The target was a DUF1931 domain-containing protein from Massilia sp. KIM, or possibly one domain of it: MAVMNIPKFERFFRAAASLDIDKEDLRRYDEFVNREIADLLVRGQATAKANDRDVIEPHDLPITKGLQESIHAFRALDEDIALQDVLDQLTRLPVLDMEYSDETRARLPEIAGGLSVALARSFKIVDPDLKNPMSRDWDKAFKLFDLLL

The starting design was an 87-residue helical minibinder: SEDEELIRKLRRLLRKVRRLRDSGIGREAFRRRLHRLKREFASLIAEYDAWYAERGGDSERAREMSALLSEIFNILVELKEEAERRQ

Modelled complex:
Amino acid sequence: MAVMNIPKFERFFRAAASLDIDKEDLRRYDEFVNREIADLLVRGQATAKANDRDVIEPHDLPITKGLQESIHAFRALDEDIALQDVLDQLTRLPVLDMEYSDETRARLPEIAGGLSVALARSFKIVDPDLKNPMSRDWDKAFKLFDLLL
Amino acid sequence: SEDEELIRKLRRLLRKVRRLRDSGIGREAFRRRLHRLKREFASLIAEYDAWYAERGGDSERAREMSALLSEIFNILVELKEEAERRQ
Repeated sequence: MAVMNIPKFERFFRAAASLDIDKEDLRRYDEFVNREIADLLVRGQATAKANDRDVIEPHDLPITKGLQESIHAFRALDEDIALQDVLDQLTRLPVLDMEYSDETRARLPEIAGGLSVALARSFKIVDPDLKNPMSRDWDKAFKLFDLLL
Repeated sequence: SEDEELIRKLRRLLRKVRRLRDSGIGREAFRRRLHRLKREFASLIAEYDAWYAERGGDSERAREMSALLSEIFNILVELKEEAERRQ
């Protein structure tokens, strides 16, 4: 497990969706973020290859309109929290047979932040009154997130 | 009236996902229809979020809308699994 700044995550989820996450939830969060980032990069590799390029650029990443909106929301929420710096350390690049541009690498923390906003909102769609997610709530939120992205 | 309109849209979407579940249409048509319904669901979630934020979120209407969203969600998960099995 990478070094986690638990207070920043607690502040983030409280600000984004009035959720009280705890230390045990951070494992699931870590798995989520890195799974989704890896998926975006694998699909970005496919796009770069289809256009006869050997470097993944930011425009190769399949960023939906919904995720773009979540990235905007993350930037606003994060002005007072600075979670983006922690996400930079958390995000792990998958091993691919293609390199990542410096610009692609630089954007990953805010993309992870946008994914985090989308995840937090998913909990509230499944149960608007949810405050303390349990294992079942995490499973439902992952299913909802996968359905929408 | 805004809440009544949103409930009507949610009920309409619920009917659409139920019809797709019960349909016998071909694999490609099923996936195209499912894709469109997922986008419609995402749009209604955005409308619900805006309505919820404005209203404070603890009303009988909020519970009614949440129940509709949850049912649509459960059916869409079922349909997604069905689409994957047909591959």

The site was mostly helical, with the target's nonpolar Ile125, Leu144, Leu147 and Leu148 lying near Lys143 and a loop carrying Pro128. The binder met it with its second and third helices. All structures and binding effects described here were computed, and none was measured.

The first design combined S66L and R86Q. The binder's Ser66 had rested against the target's Pro128, while Arg86 had no lasting contact. The pair was expected to enhance affinity and became the working design. Leu66 reached the target's Lys124 as well as Pro128, and the binder's Asp49 gained a salt bridge to Arg121. Leucine's larger nonpolar surface may have helped, though the mutations were not tested separately.

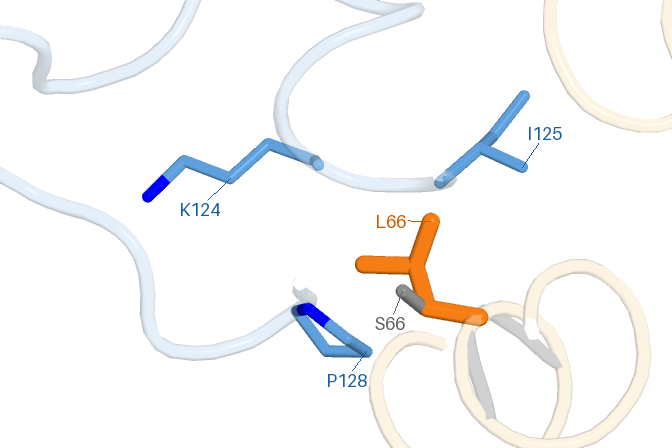
S66L near the target's Lys124, Ile125 and Pro128, with the old binder overlaid on the new pose, the old side chain gray, the new one orange and target residues blue. The close-ups each come from a single predicted structure, whose polar contacts are dashed; only those that persist from model to model count as bonds in the text.

L66M then replaced that leucine, which lay against the target's Lys124 and Pro128. This design was much less likely to bind, by the model. No reliable pose emerged, so one can only infer that the longer, more flexible methionine fitted poorly.

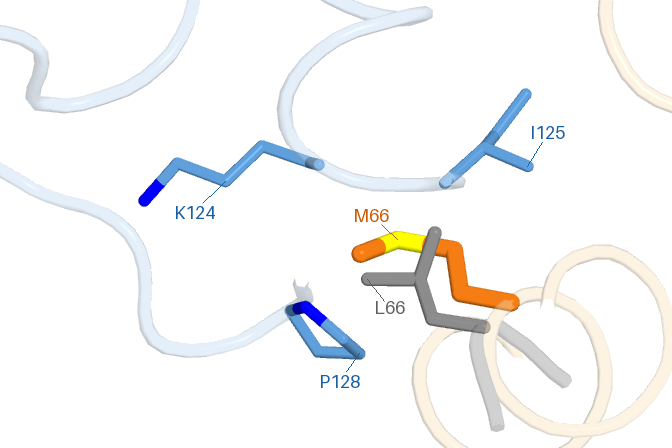
L66M beside the target's Lys124, Ile125 and Pro128.

In L69I, a leucine touching the target's Ile125 became its isomer. The design ranked far lower. Again the binder could not be placed with confidence. Isoleucine branches close to the backbone, which may have disturbed the helix or its packing.

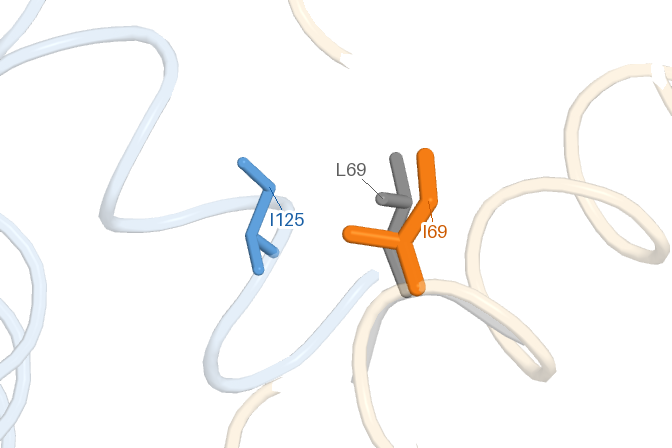
L69I with the target's Ile125.

Next came A53N, at a helix 2 alanine with no persistent target contact. The result was expected to be a stronger binder, and it was kept. Asn53 hydrogen-bonded to the target's Arg121 and the backbone of its Glu69, while the binder's Tyr52 settled against Arg121. The amide apparently reached polar partners that a methyl group could not use.

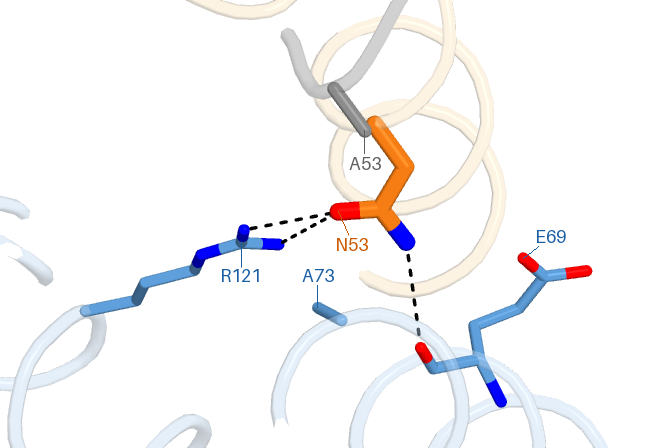
A53N among the target's Glu69, Ala73 and Arg121.

D49R and F73M arrived together. Asp49 had paired with the target's Arg121, and Phe73 had covered its Ile125, Val126, Lys140, Leu144 and Leu147. Affinity was predicted to fall sharply. The pose shifted, Arg49 lay against Ile125, and Met73 retained only Lys140 and Leu144. Charge repulsion from Arg121 and the loss of a broad ring could both have contributed.

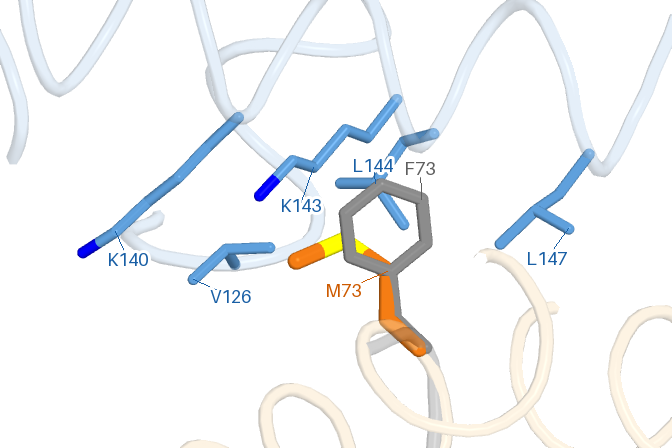
F73M with the target's Val126, Lys140, Lys143, Leu144 and Leu147, the old binder overlaid on the new pose.

K38R changed a lysine that leaned on the target's Leu147. By the model, this design was more likely to bind, and it became the working design. Arg38 kept that contact and added hydrogen bonds to the target's backbone at Asp146 and Leu147. Its guanidinium group probably suited the carbonyls exposed at the end of that helix.

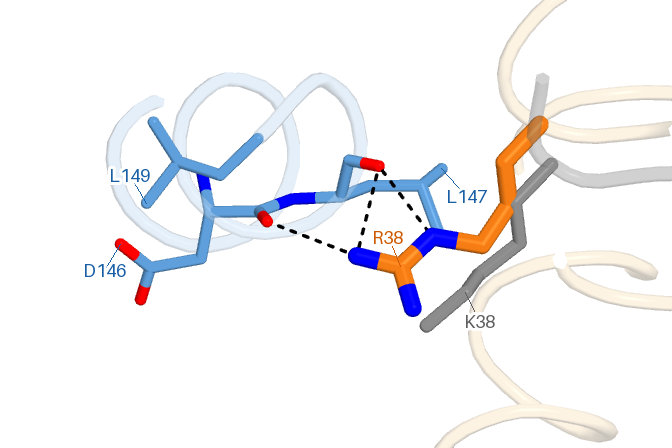
K38R beside the target's Asp146, Leu147 and Leu149.

R38D and L66K altered that arginine along with the leucine now touching the target's Lys124, Ile125 and Pro128. The design was expected to be a far weaker binder. It had no dependable pose. Aspartate cannot donate arginine's hydrogen bonds, and lysine would bring positive charge near Lys124, so either mutation might have been responsible.

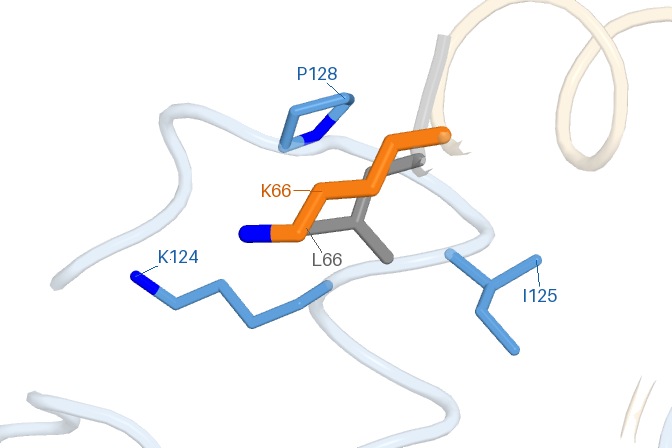
L66K near the target's Lys124, Ile125 and Pro128.

Another design paired I45F with L66I. Ile45 had sat against the target's Ile125 and Leu148, and Leu66 against Lys124, Ile125 and Pro128. It ranked far below the working design. Both positions kept their partners, and Phe45 added Leu144, but the binder's Arg38 lost its hydrogen bond to Leu147 and Phe73 left Ile125. The new shapes may have unsettled neighboring contacts.

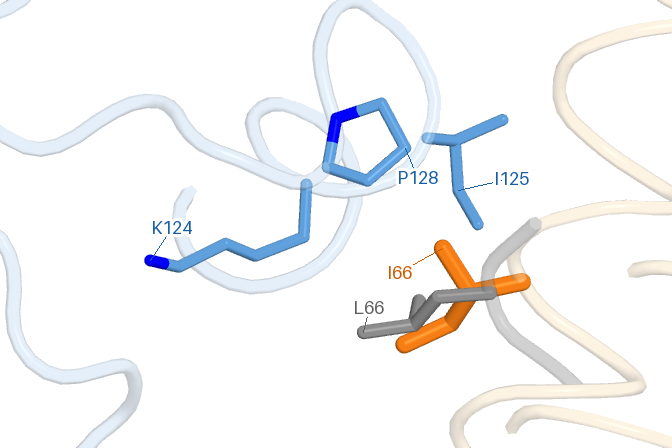
L66I against the target's Lys124, Ile125 and Pro128.

Y52F removed the hydroxyl from a tyrosine lying against the target's Arg121. Predicted affinity was essentially unchanged, and the tyrosine stayed. Phe52 made the same contact, suggesting that the hydroxyl contributed little.

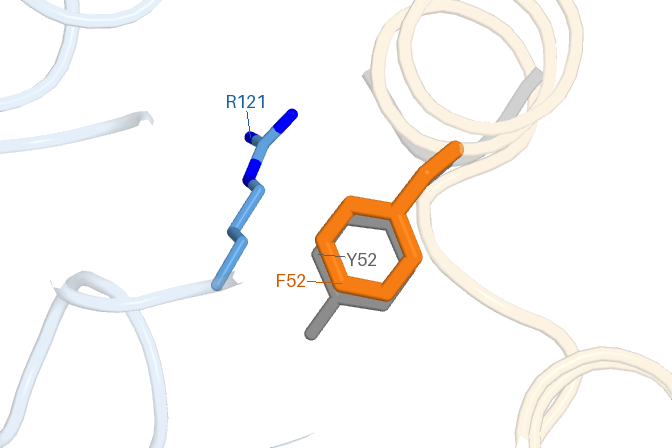
Y52F with the target's Arg121.

L66A and F73Y followed. The leucine had touched the target's Lys124, Ile125 and Pro128, and the phenylalanine its Ile125, Val126, Lys140 and Leu144. Together they were expected to reduce affinity greatly. Ala66 reached only Pro128, while Tyr73 left Ile125 and hydrogen-bonded to the backbone of Lys140. That bond seemingly could not offset the lost packing, though the two effects were entangled.

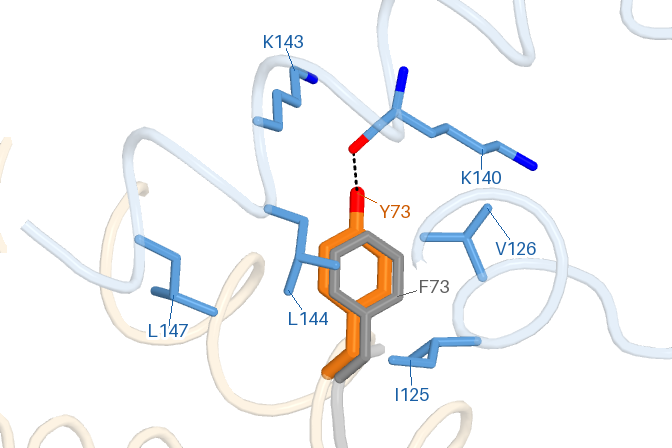
F73Y amid the target's Ile125, Val126, Lys140, Lys143, Leu144 and Leu147.

A42I enlarged an alanine that only grazed the target's Leu148. The model made this design far less likely to bind. Ile42 met Leu147, but the binder's Lys80 lost that same partner, Arg38 lost its bond to Asp146, and Leu66 left Ile125. The added bulk probably crowded the interface.

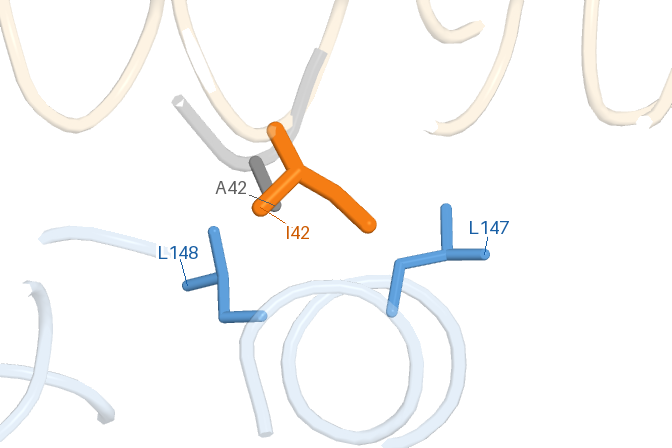
A42I near the target's Leu147 and Leu148.

D49N and L76M changed the aspartate paired with the target's Arg121 and a leucine resting on its Leu147. A weaker binder was predicted. Met76 held its contact, but Asn49 merely brushed the target's Ser70 and Arg121. Losing the salt bridge with little in return was a plausible cause, although methionine may have shared the blame.

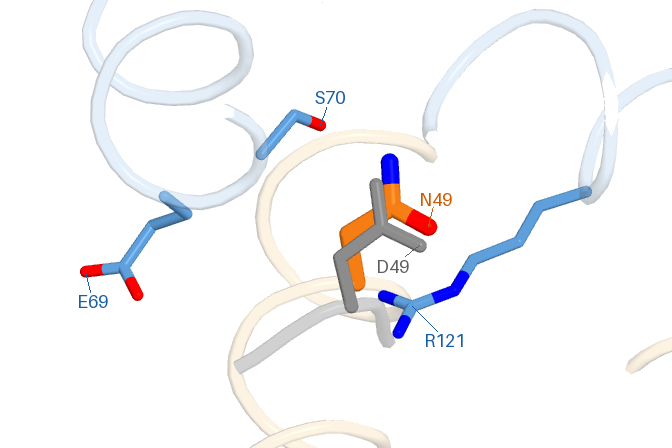
D49N beside the target's Glu69, Ser70 and Arg121.

F41W put a larger ring where phenylalanine met the target's Leu144, Leu147 and Leu148. Its ranking dropped steeply. Trp41 touched the same leucines, yet the binder's Ile45 lost Leu148 and Leu66 lost Ile125. The indole perhaps held the surfaces apart.

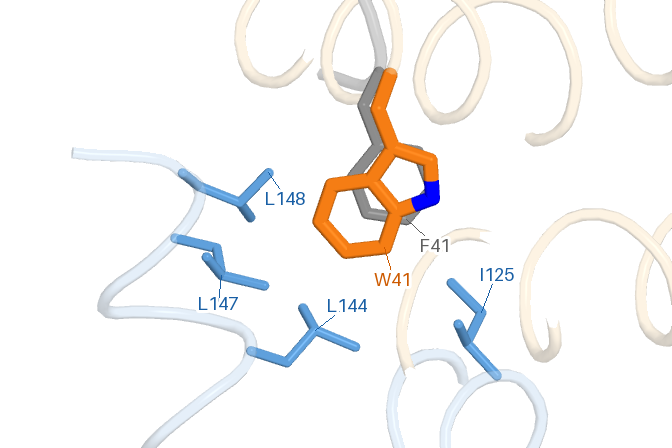
F41W with the target's Ile125, Leu144, Leu147 and Leu148.

Then came D49F with A67I. Asp49 still formed its salt bridge to the target's Arg121, and Ala67 only skimmed Pro128. The combination was expected to enhance affinity and was carried forward. Phe49 spread across the target's Gly66, Ala118 and Arg121, and the binder's Asn53 gained another hydrogen bond to Glu69, while Ile67 remained marginal. Ring packing may have more than replaced the salt bridge, though neither mutation was tried alone.

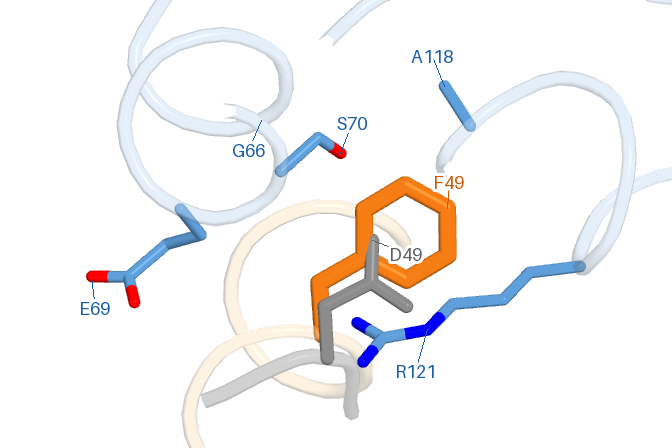
D49F among the target's Gly66, Glu69, Ser70, Ala118 and Arg121.

I67H exchanged the isoleucine at the fringe of the target's Pro128. The design ranked about level, so Ile67 remained. His67 made fuller contact with the proline, but the binder's Val77 lost Lys143, and the two changes may have balanced.

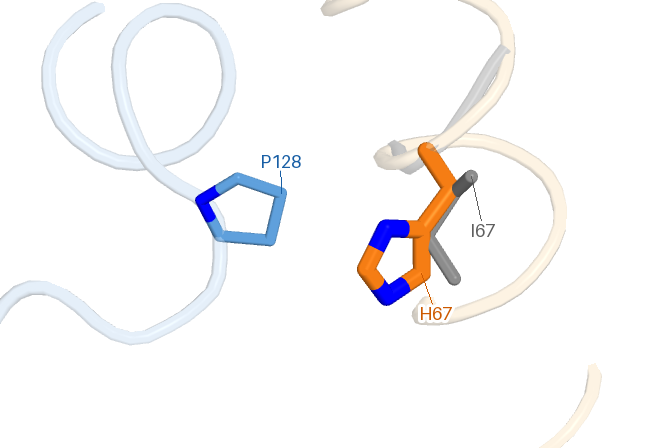
I67H next to the target's Pro128.

E81T replaced a glutamate that formed a salt bridge with the target's Lys143. This design was about as likely to bind, by the model, and was not adopted. Thr81 made no lasting contact, and the binder's Val77 left Lys143 and Leu147. These peripheral interactions apparently counted for little.

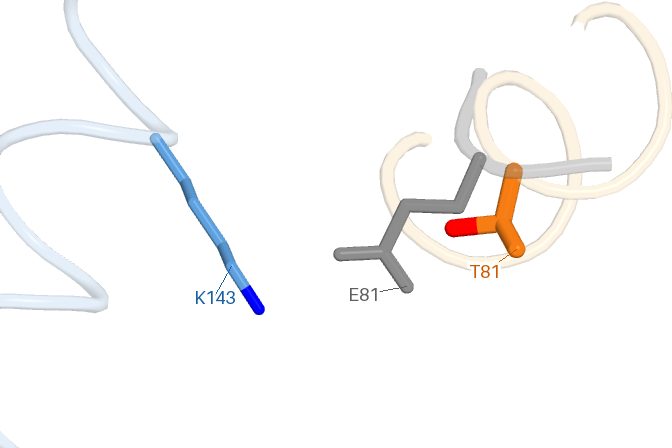
E81T with the target's Lys143.

L69E introduced a charge where the binder's leucine touched the target's Ile125. The mutation was expected to reduce affinity. The glutamate still reached Ile125, but the binder's Asn53 lost a hydrogen bond to the target's Glu69. A carboxylate probably suited this nonpolar neighbor poorly, though isoleucine's steeper drop suggested that shape mattered too.

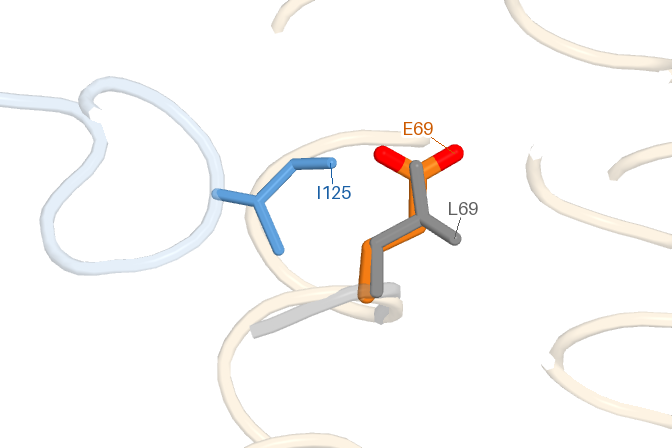
L69E against the target's Ile125.

F73Y was tried alone, at the ring now contacting the target's Val126, Lys140, Leu144 and Leu147. A much weaker binder was expected. Tyr73 again hydrogen-bonded to the backbone of Lys140 but left Leu147, and the binder's Phe49 lost Gly66 and Ala118. Accommodating the hydroxyl may have displaced the binder enough to loosen distant packing.

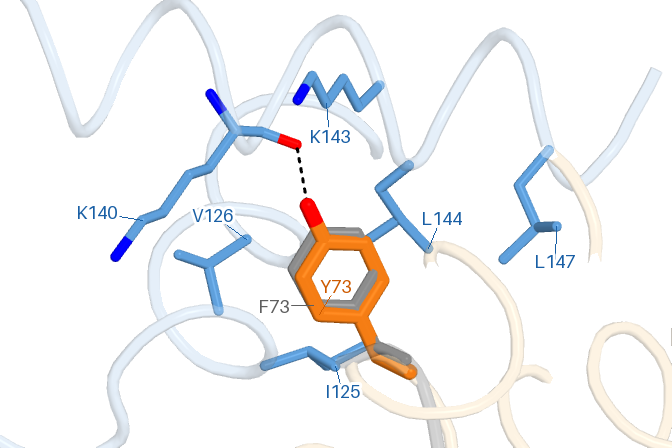
F73Y with the target's Ile125, Val126, Lys140, Lys143, Leu144 and Leu147.

R63F swapped out an arginine paired with the target's Asp129. The design ranked far lower than the working design. Phe63 lay against Pro128 and Asp129, but the salt bridge was gone, and the binder's Ala46 lost Lys65 while Phe49 lost Gly66 and Ala118. The charge pair may have helped hold the binder's orientation.

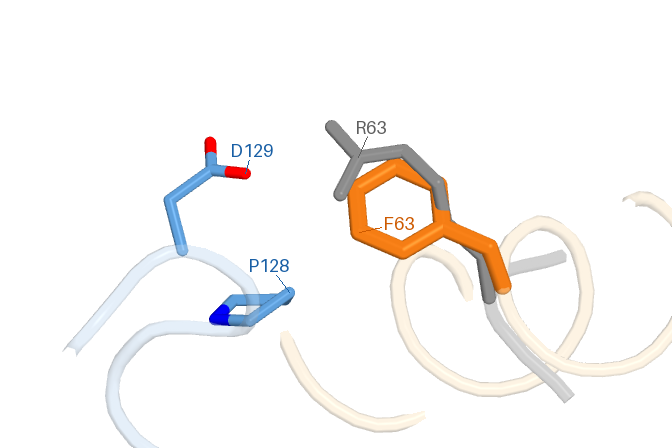
R63F near the target's Pro128 and Asp129.

The best design overall carried K38R, D49F, A53N, S66L, A67I and R86Q. It ranked far above the start and had a confidently predicted interface: SEDEELIRKLRRLLRKVRRLRDSGIGREAFRRRLHRLRREFASLIAEYFAWYNERGGDSERAREMLILLSEIFNILVELKEEAERQQ

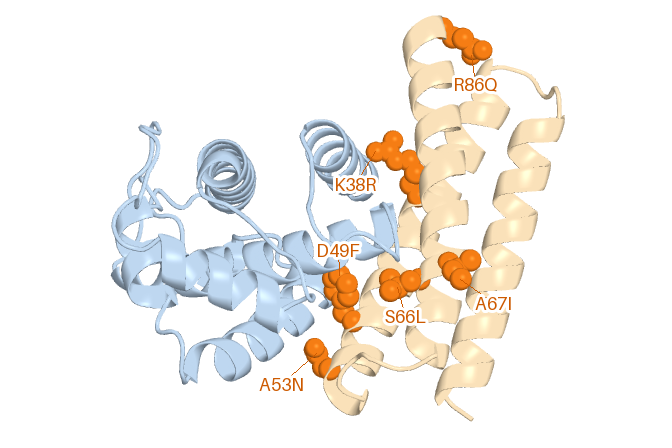
The whole final complex, with the target pale blue, the binder pale orange and side chains differing from the start as orange spheres.

For this target, the predictions favored a closely fitted nonpolar core. The binder's Phe41, Ile45, Phe73 and Leu76 covered the surface formed by the target's Ile125, Val126, Leu144, Leu147 and Leu148, with leucines at binder positions 66 and 69 against Ile125 and, for 66, the Pro128 loop. A ring at 49 sat well beside the target's Arg121. Around that core, the model favored well-placed polar groups: Arg38 for the target's backbone at Asp146 and Leu147, Asn53 for its Glu69 and Arg121, and Arg63 for its Asp129.

Binder positions 52, 67 and 81 tolerated the substitutions tried. The predictions argued against extra bulk at 41 or 42, methionine at 66, isoleucine or glutamate at 69, a hydroxyl on the ring at 73, and trading the charge at 63 for a ring. Even conservative mutations in the core were predicted to be costly, and a new contact often came at the expense of others.